The target is large ribosomal subunit protein uL29 from 16SrX.

Target sequence: MKIQQFRKMNIKELQDNLINFKEEFFRLRFKLSLGQLTNTSQINKVKKNIARVKTVITDNFLSKKNFSKLENSNFKDTEENKKEKIILEKSIKSL

Starting binder: SRERLRELKRRVTDTVVRRASGRTRPFFESMLPIALDAITKAAEAGDDEAAERLADRAEEQINLFADDF

Predicted complex (target, then binder):
Amino acid sequence: MKIQQFRKMNIKELQDNLINFKEEFFRLRFKLSLGQLTNTSQINKVKKNIARVKTVITDNFLSKKNFSKLENSNFKDTEENKKEKIILEKSIKSL
Amino acid sequence: SRERLRELKRRVTDTVVRRASGRTRPFFESMLPIALDAITKAAEAGDDEAAERLADRAEEQINLFADDF
Repeated sequence: MKIQQFRKMNIKELQDNLINFKEEFFRLRFKLSLGQLTNTSQINKVKKNIARVKTVITDNFLSKKNFSKLENSNFKDTEENKKEKIILEKSIKSL
Repeated sequence: SRERLRELKRRVTDTVVRRASGRTRPFFESMLPIALDAITKAAEAGDDEAAERLADRAEEQINLFADDF
């Protein structure tokens, strides 16, 4: 999956994808440890997707930080940005 | 031996059931067929020592993943 596909997602979707990729990563490592994995390239693919999701989560946090510095009169956007910033900070701590 | 293979399968199954609770149950249950297949293949190849090692390894990995959740 390309990184641009992740950039279209909200933070909850990104967190769900991260959890799913981490579970698949554990499952593939489990198969490998038992000699049951025939396509080891899948491990690298999942690792790359984990990295891409983490990058997008971090990018969203930095963008919200820069937006807050600019301070402007968008009342609805300001409240929504605060909620997203809180969720994003929790997501970064879970990395 | 057929009896030993049955006991190894039961041991891994019991570990999955013990650790697969609540919201993690479907994930851990998806790991069980993988472990049982590997153990069975080793036993069917006549390598009882490998079947034992695979059962030990499967339980170790299941416990490690359970600790992460």

All structures and binding changes here are computer predictions, not laboratory measurements.

## Variant 1

Q: The starting binder is the first reference. What follows from changing its alanine 38 to asparagine and phenylalanine 65 to leucine?

A: The modelled interaction gets weaker, and the reference stays. Ala38 in helix 2 lay against target Gln36, and Phe65 in helix 3 against target Phe26 and Phe30. The variant cannot be placed reliably, so crowding at 38 and lost aromatic surface at 65 are only possible explanations.

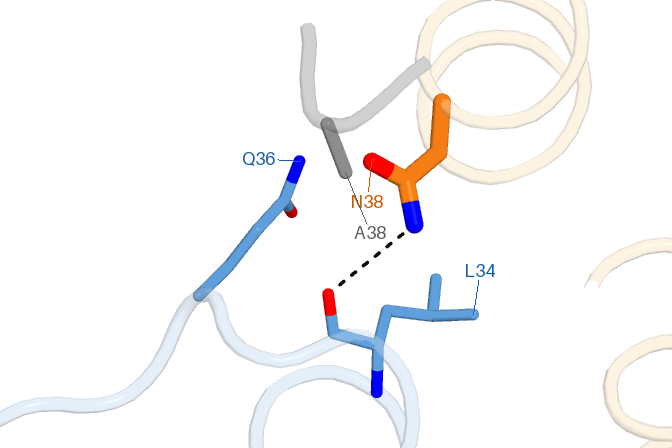
Alanine 38 to asparagine near target Leu34 and Gln36, with the old side chain gray, the new one orange and target residues blue. Only one of the repeated predictions is pictured each time, with dashes for its possible hydrogen bonds; a bond that most other predictions lack is treated as absent in the text.

## Variant 2

Q: How does the binder fare with methionine 31 to leucine, aspartate 37 to glutamine and phenylalanine 65 to tryptophan?

A: Predicted affinity is higher, making this the new reference. In helix 2, Met31 reached only target Phe30, whereas Leu31 also meets Phe26 and Arg27. Trp65 keeps target Phe26 but gives up Phe30, and position 37 still just grazes target Gln36. Branched leucine may fit the aromatic patch better, though no replacement is tested alone.

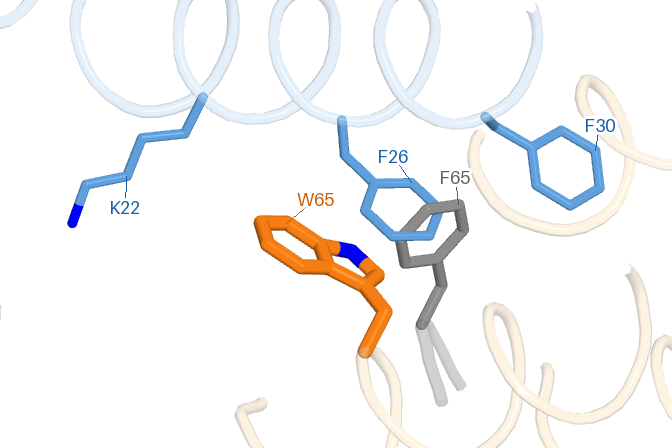
Phenylalanine 65 to tryptophan, with target Lys22, Phe26 and Phe30.

## Variant 3

Q: What about phenylalanine 27 to histidine, alanine 38 to lysine and arginine 57 to leucine?

A: Together they are predicted to be very damaging. Phe27 in helix 2 rested on target Glu23, Phe26 and Arg27, and Ala38 on Gln36. Arg57 in helix 3 touched target Ser33 and Leu34, hydrogen-bonding to the Ser33 backbone. No dependable pose remains. Histidine offers less nonpolar surface, lysine needs more room and leucine cannot make that bond, so any could contribute.

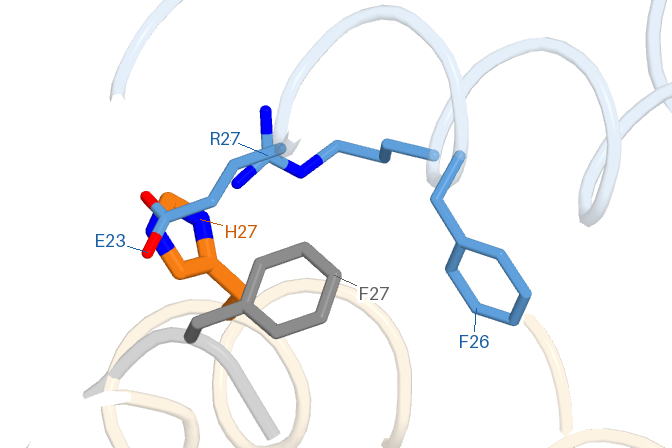
Phenylalanine 27 to histidine, overlaid on the reference pose near target Glu23, Phe26 and Arg27.

## Variant 4

Q: What comes of lysine 41 to arginine, leucine 54 to lysine, aspartate 56 to arginine and glutamine 61 to leucine?

A: The modelled interaction gets stronger, and all are carried forward. Arg41 in helix 2 hydrogen-bonds to target Gln36, where lysine had no steady contact. In helix 3, Lys54 trades leucine's packing on target Leu34 for a bond to its backbone, Leu61 gives target Phe30 a nonpolar neighbour, and position 56 stays unengaged. Binder Ile34 gains target Gln36, while Arg57 loses its packing on Ser33. The new bonds and the leucine may share the credit.

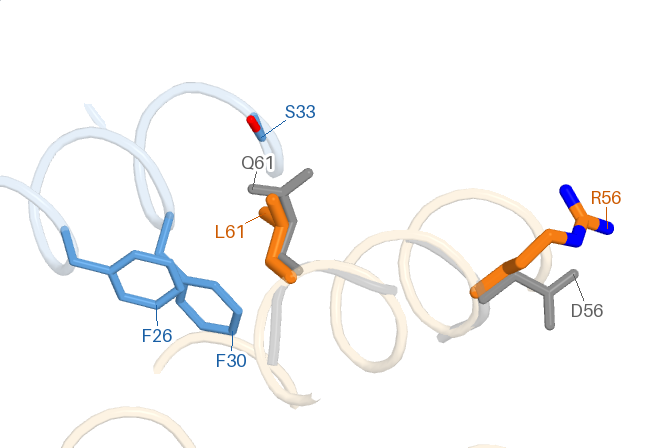
Glutamine 61 to leucine and aspartate 56 to arginine, with target Phe26, Phe30 and Ser33.

## Variant 5

Q: What is the effect of leucine 31 to methionine, lysine 54 to leucine, leucine 61 to glutamine and tryptophan 65 to phenylalanine?

A: Predicted affinity is far lower with these starting residues restored. Met31 keeps target Phe30 but loses Phe26 and Arg27, and Leu54 touches Leu34 without the backbone bond. Gln61 and Phe65 still meet target Phe30 and Phe26, respectively. Binder Arg57 regains target Ser33, and Ile34 loses Gln36. The reversed replacements appear to matter as a group.

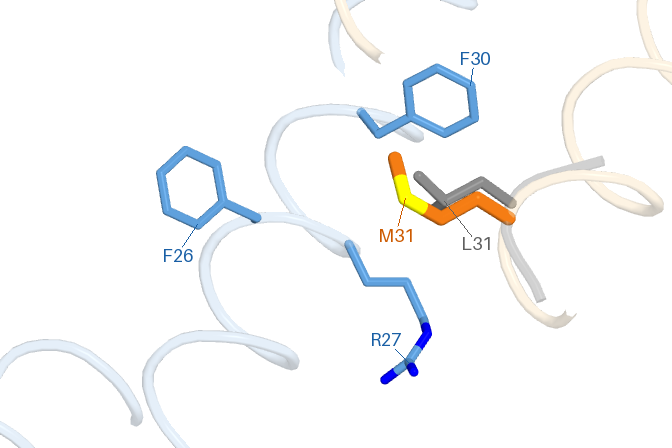
Leucine 31 to methionine beside target Phe26, Arg27 and Phe30.

## Variant 6

Q: How do glutamate 3 to arginine, lysine 9 to glutamine and isoleucine 39 to leucine affect the binder?

A: They are predicted to be tolerated, with no real gain, and the reference stays. Positions 3 and 9 in helix 1 and 39 in helix 2 have no steady target contact before or after, which probably explains why even a charge reversal matters little.

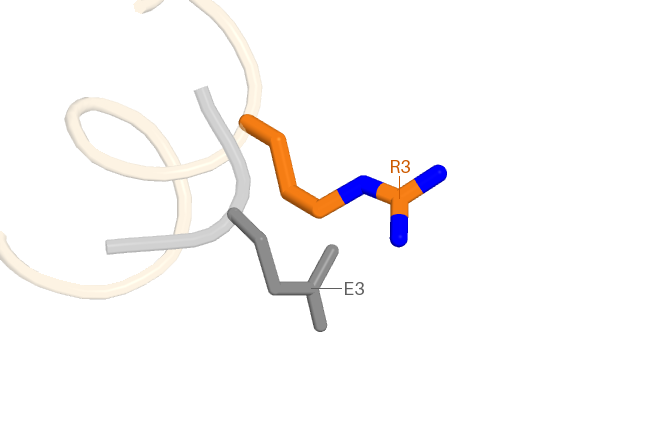
Glutamate 3 to arginine, with no target residue close enough to draw.

## Variant 7

Q: What happens with leucine 31 to lysine, alanine 58 to valine and isoleucine 62 to leucine?

A: The modelled interaction gets much weaker. All three original side chains contacted target Phe30, with Leu31 also on Phe26 and Arg27, and Ala58 in helix 3 also on Leu34. The variant's position is uncertain. A positive charge near target Arg27, or altered shapes around Phe30, could spoil the fit.

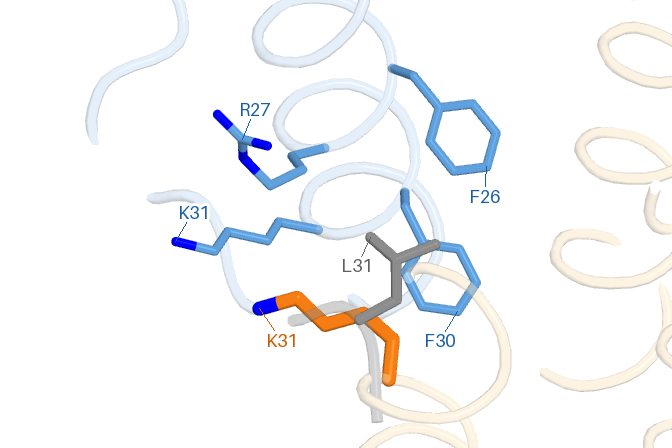
Leucine 31 to lysine among target Phe26, Arg27, Phe30 and Lys31.

## Variant 8

Q: Consider isoleucine 34 to phenylalanine, alanine 35 to leucine, glutamine 37 to aspartate and lysine 54 to phenylalanine. What results?

A: Predicted affinity falls sharply. In helix 2, Ile34 nestled among target Arg27, Phe30, Lys31 and Gln36, Ala35 met Phe30, and Gln37 only brushed Gln36. No trustworthy pose emerges. Larger side chains at 34 and 35 may push the helix away, and phenylalanine cannot supply Lys54's bond to the target backbone.

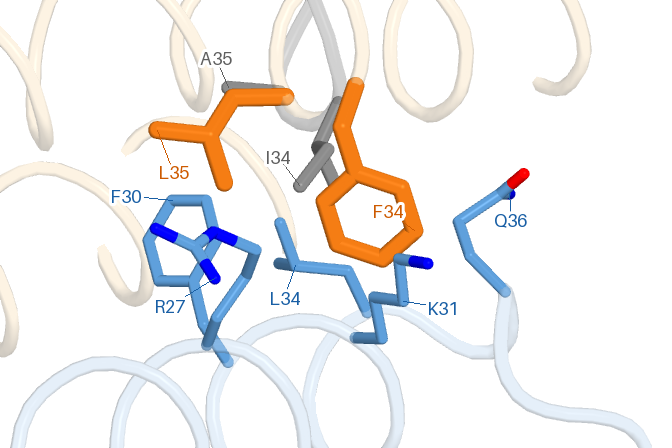
Isoleucine 34 to phenylalanine and alanine 35 to leucine, overlaid on the reference pose near target Arg27, Phe30, Lys31, Leu34 and Gln36.

## Variant 9

Q: Where do serine 21 to arginine and glutamate 29 to tyrosine lead?

A: The modelled interaction is essentially unchanged, and neither is kept. Position 21 in a loop and position 29 in helix 2 make no lasting target contact with either side chain, so the added bulk seems to find no partner.

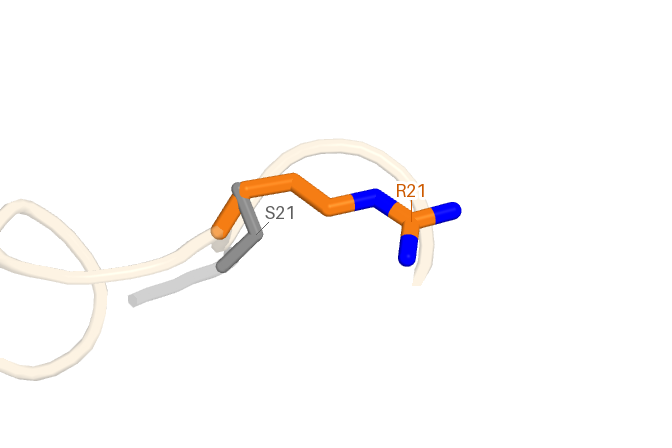
Serine 21 to arginine, with no target residue within drawing range.

## Variant 10

Q: What do alanine 38 to leucine, arginine 41 to phenylalanine, lysine 54 to leucine and arginine 57 to aspartate do?

A: The set is predicted to be highly damaging. Ala38 and Arg41 engaged target Gln36, while Lys54 and Arg57 engaged Leu34. The model finds no convincing placement. The new side chains at 41 and 54 cannot donate hydrogen bonds, which suggests that this edge of the site needs polar partners, although crowding at 38 or aspartate's charge could also count.

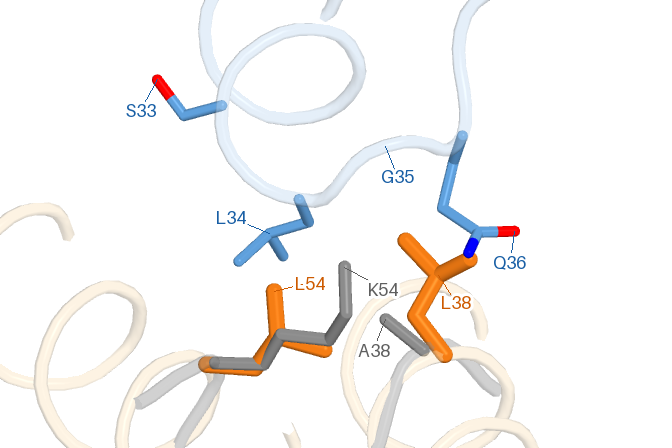
Lysine 54 to leucine and alanine 38 to leucine, overlaid on the reference pose near target Ser33, Leu34, Gly35 and Gln36.

## Variant 11

Q: And glutamate 49 to alanine with phenylalanine 69 to glutamine?

A: This pair is predicted to be advantageous and becomes the reference. Neither position 49 in helix 3 nor the terminal position 69 holds the target steadily, before or after, although Phe69 did in the starting design. Binder Trp65 newly touches target Glu23, so the benefit may be indirect.

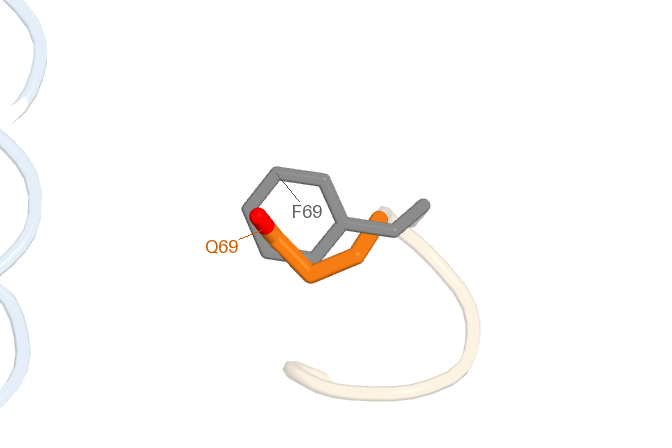
Phenylalanine 69 to glutamine, with no target residue near enough to show.

## Variant 12

Q: What is predicted for phenylalanine 27 to tyrosine, arginine 57 to asparagine, alanine 58 to arginine and isoleucine 62 to threonine?

A: Predicted affinity is much lower. Phe27 lay along target Glu23, Phe26 and Arg27, while Arg57, Ala58 and Ile62 together covered Leu34 and Phe30. With no reliable pose, the cause is open, but a large charged residue at 58 and a polar one at 62 seem ill suited to that hydrophobic surface.

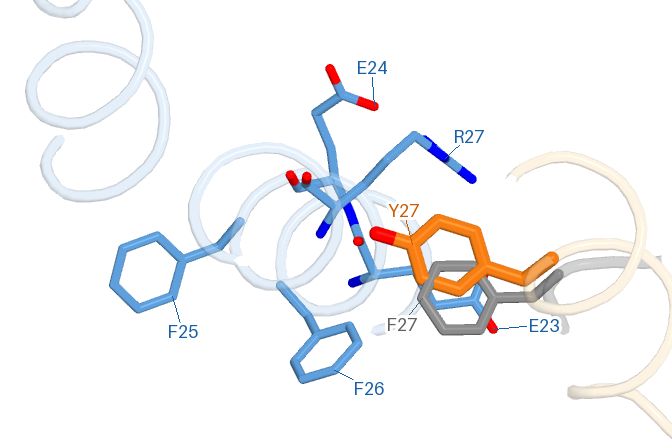
Phenylalanine 27 to tyrosine, overlaid on the reference pose beside target Glu23 through Arg27.

## Variant 13

Q: How does helix 2 respond to phenylalanine 27 to lysine, isoleucine 34 to tyrosine and alanine 35 to asparagine?

A: The modelled interaction weakens greatly, and the binder's placement becomes doubtful. The original residues formed a nonpolar face running from target Glu23 and Phe26 past Phe30 to Gln36. Lysine removes the ring beside Phe26, while tyrosine and asparagine add bulk and polarity where space is probably tight.

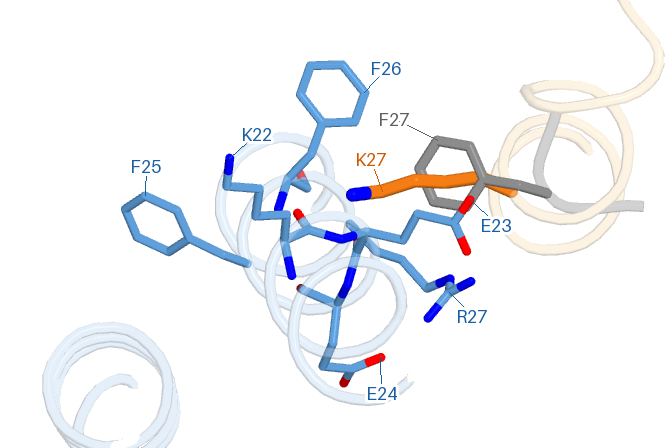
Phenylalanine 27 to lysine, overlaid on the reference pose beside target Lys22 through Arg27.

## Variant 14

Q: What follows from isoleucine 34 to alanine and arginine 57 to lysine?

A: Predicted affinity holds about level, so the reference stands. Ala34 keeps target Lys31 and Gln36 but no longer reaches Arg27 or Phe30. Lys57 leans on target Leu34 as arginine did. Isoleucine's extra contacts thus seem dispensable, and position 34 may accept shrinking more readily than enlargement.

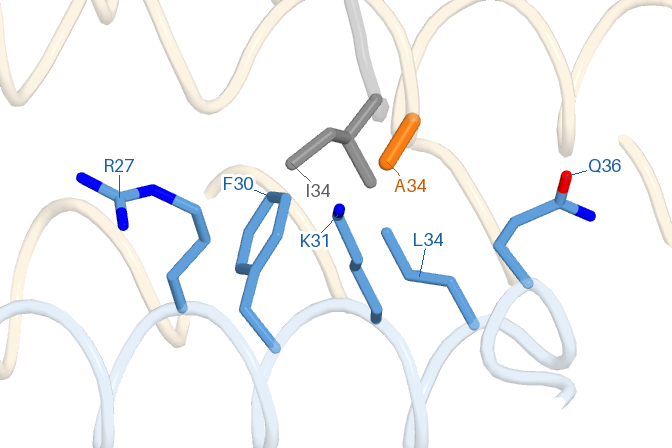
Isoleucine 34 to alanine, with target Arg27, Phe30, Lys31, Leu34 and Gln36.

## Variant 15

Q: What about arginine 19 to histidine, glutamate 29 to tyrosine and leucine 64 to aspartate?

A: The modelled interaction gets stronger, and this variant takes over as the reference. None of these positions, in helices 1, 2 and 3 respectively, contacts the target steadily before or after. However, binder Arg23 in a loop gains a salt bridge to target Glu23, while Phe27 loses target Arg27. The bridge may explain the gain, but the contacts do not reveal which replacement encourages it.

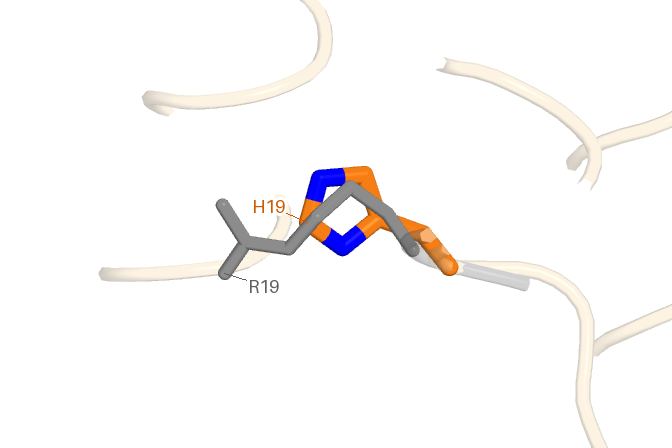
Arginine 19 to histidine, with no target residue close enough to appear.

## Variant 16

Q: What comes of arginine 23 to histidine, serine 30 to glutamine, alanine 38 to asparagine and leucine 61 to threonine?

A: The combination is predicted to be severely damaging and yields no credible pose. Arg23 paired with target Glu23, Ser30 in helix 2 hydrogen-bonded to Arg27, Ala38 met Gln36, and Leu61 covered Phe26 and Phe30. Shorter, mostly neutral histidine is unlikely to sustain the salt bridge, and threonine offers the rings less nonpolar surface.

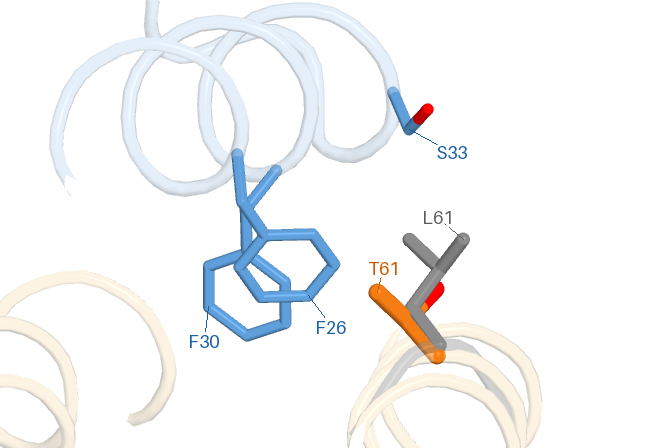
Leucine 61 to threonine, overlaid on the reference pose near target Phe26, Phe30 and Ser33.

## Variant 17

Q: How does the binder fare with leucine 31 to glutamate, lysine 54 to methionine and arginine 57 to glutamine?

A: Predicted affinity drops steeply, and no arrangement is dependable. Leu31 sat against target Phe26, Arg27 and Phe30, where burying a charge is probably costly even with arginine nearby. Methionine cannot replace Lys54's bond to the target Leu34 backbone, and the effect on position 57's packing against Leu34 is unknown.

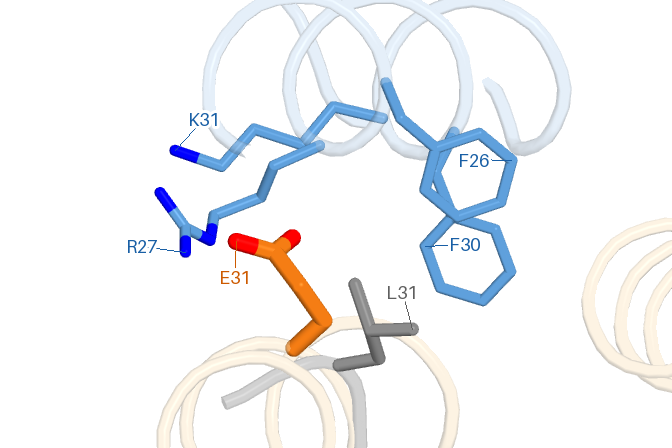
Leucine 31 to glutamate, overlaid on the reference pose near target Phe26, Arg27, Phe30 and Lys31.

## Variant 18

Q: What is the effect of glutamate 3 to arginine, threonine 13 to arginine and arginine 57 to threonine?

A: These are predicted to be tolerated, leaving the reference in place. Positions 3 and 13 in helix 1 remain without steady target contacts. Thr57 still touches target Leu34, suggesting that this position needs neither length nor positive charge.

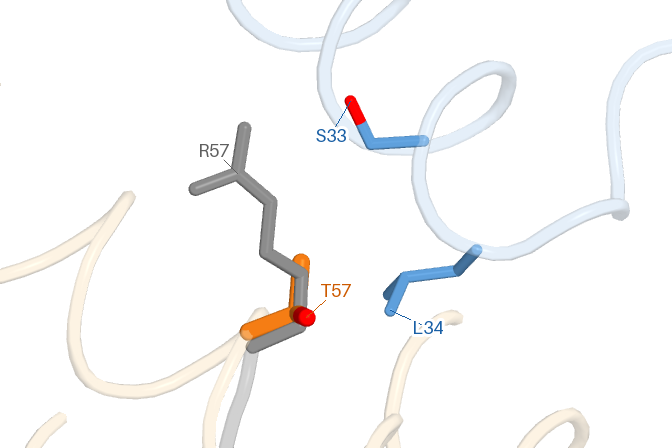
Arginine 57 to threonine beside target Ser33 and Leu34.

## Variant 19

Q: What happens with phenylalanine 27 to glutamine, alanine 35 to arginine, alanine 58 to isoleucine and leucine 61 to phenylalanine?

A: The modelled interaction gets far weaker, with no reliable placement. Phe27 contacted target Glu23 and Phe26, while Ala35, Ala58 and Leu61 surrounded Phe30. Enlarging all three may leave too little room for that ring, and glutamine removes an aromatic partner for Phe26.

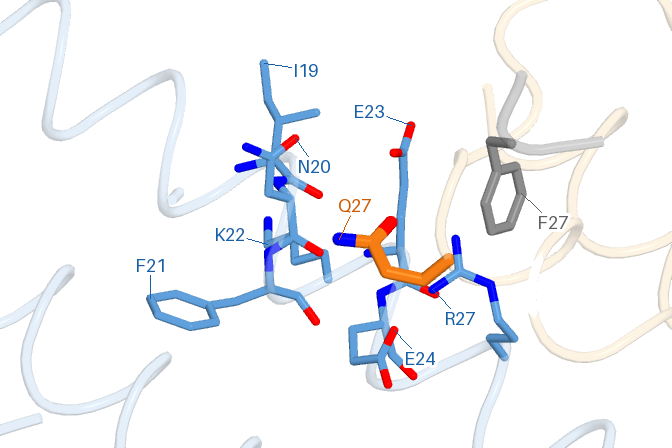
Phenylalanine 27 to glutamine, overlaid on the reference pose near target Ile19 through Glu23, Glu24 and Arg27.

## What the predictions favor

Variant 15 is the best design, carrying the replacements from variants 2, 4, 11 and 15. Its predicted affinity is far higher than the starting binder's, and its interface is modelled with confidence.

Final binder: SRERLRELKRRVTDTVVRHASGRTRPFFYSLLPIALQAITRAAEAGDDAAAERKARRAEELINDWADDQ

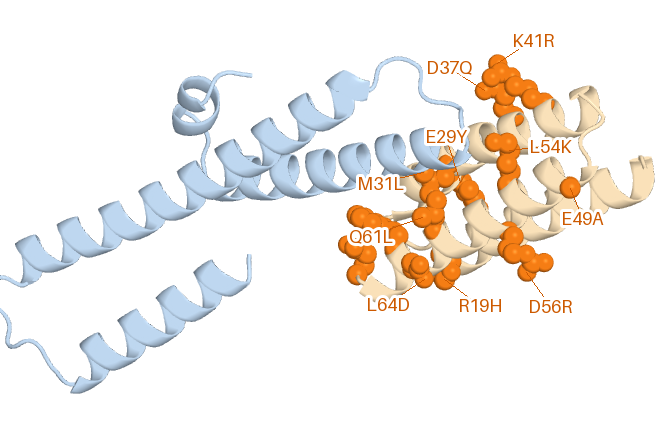
The final complex, with the target pale blue, the binder pale orange and side chains that differ from the start as orange spheres.

The predictions favor a nonpolar face on binder helices 2 and 3 around target Phe26 and Phe30. Phe27, Leu31, Leu61, Ile62 and Trp65 provide it, with small alanines at 35 and 58 beside target Phe30 and at 38 beside Gln36. Polar partners line the edges: binder Arg23 for target Glu23, Ser30 for Arg27, Arg41 for Gln36, and Lys54 for the Leu34 backbone. Position 34 accepts isoleucine or alanine, and 57 accepts arginine, lysine or threonine.

Because replacements came in groups, the cautions are inferences. The predictions argue against charge at 31, polar residues at 27, aromatic bulk at 34, enlarging the interface alanines and removing the hydrogen-bond donors at 41 and 54.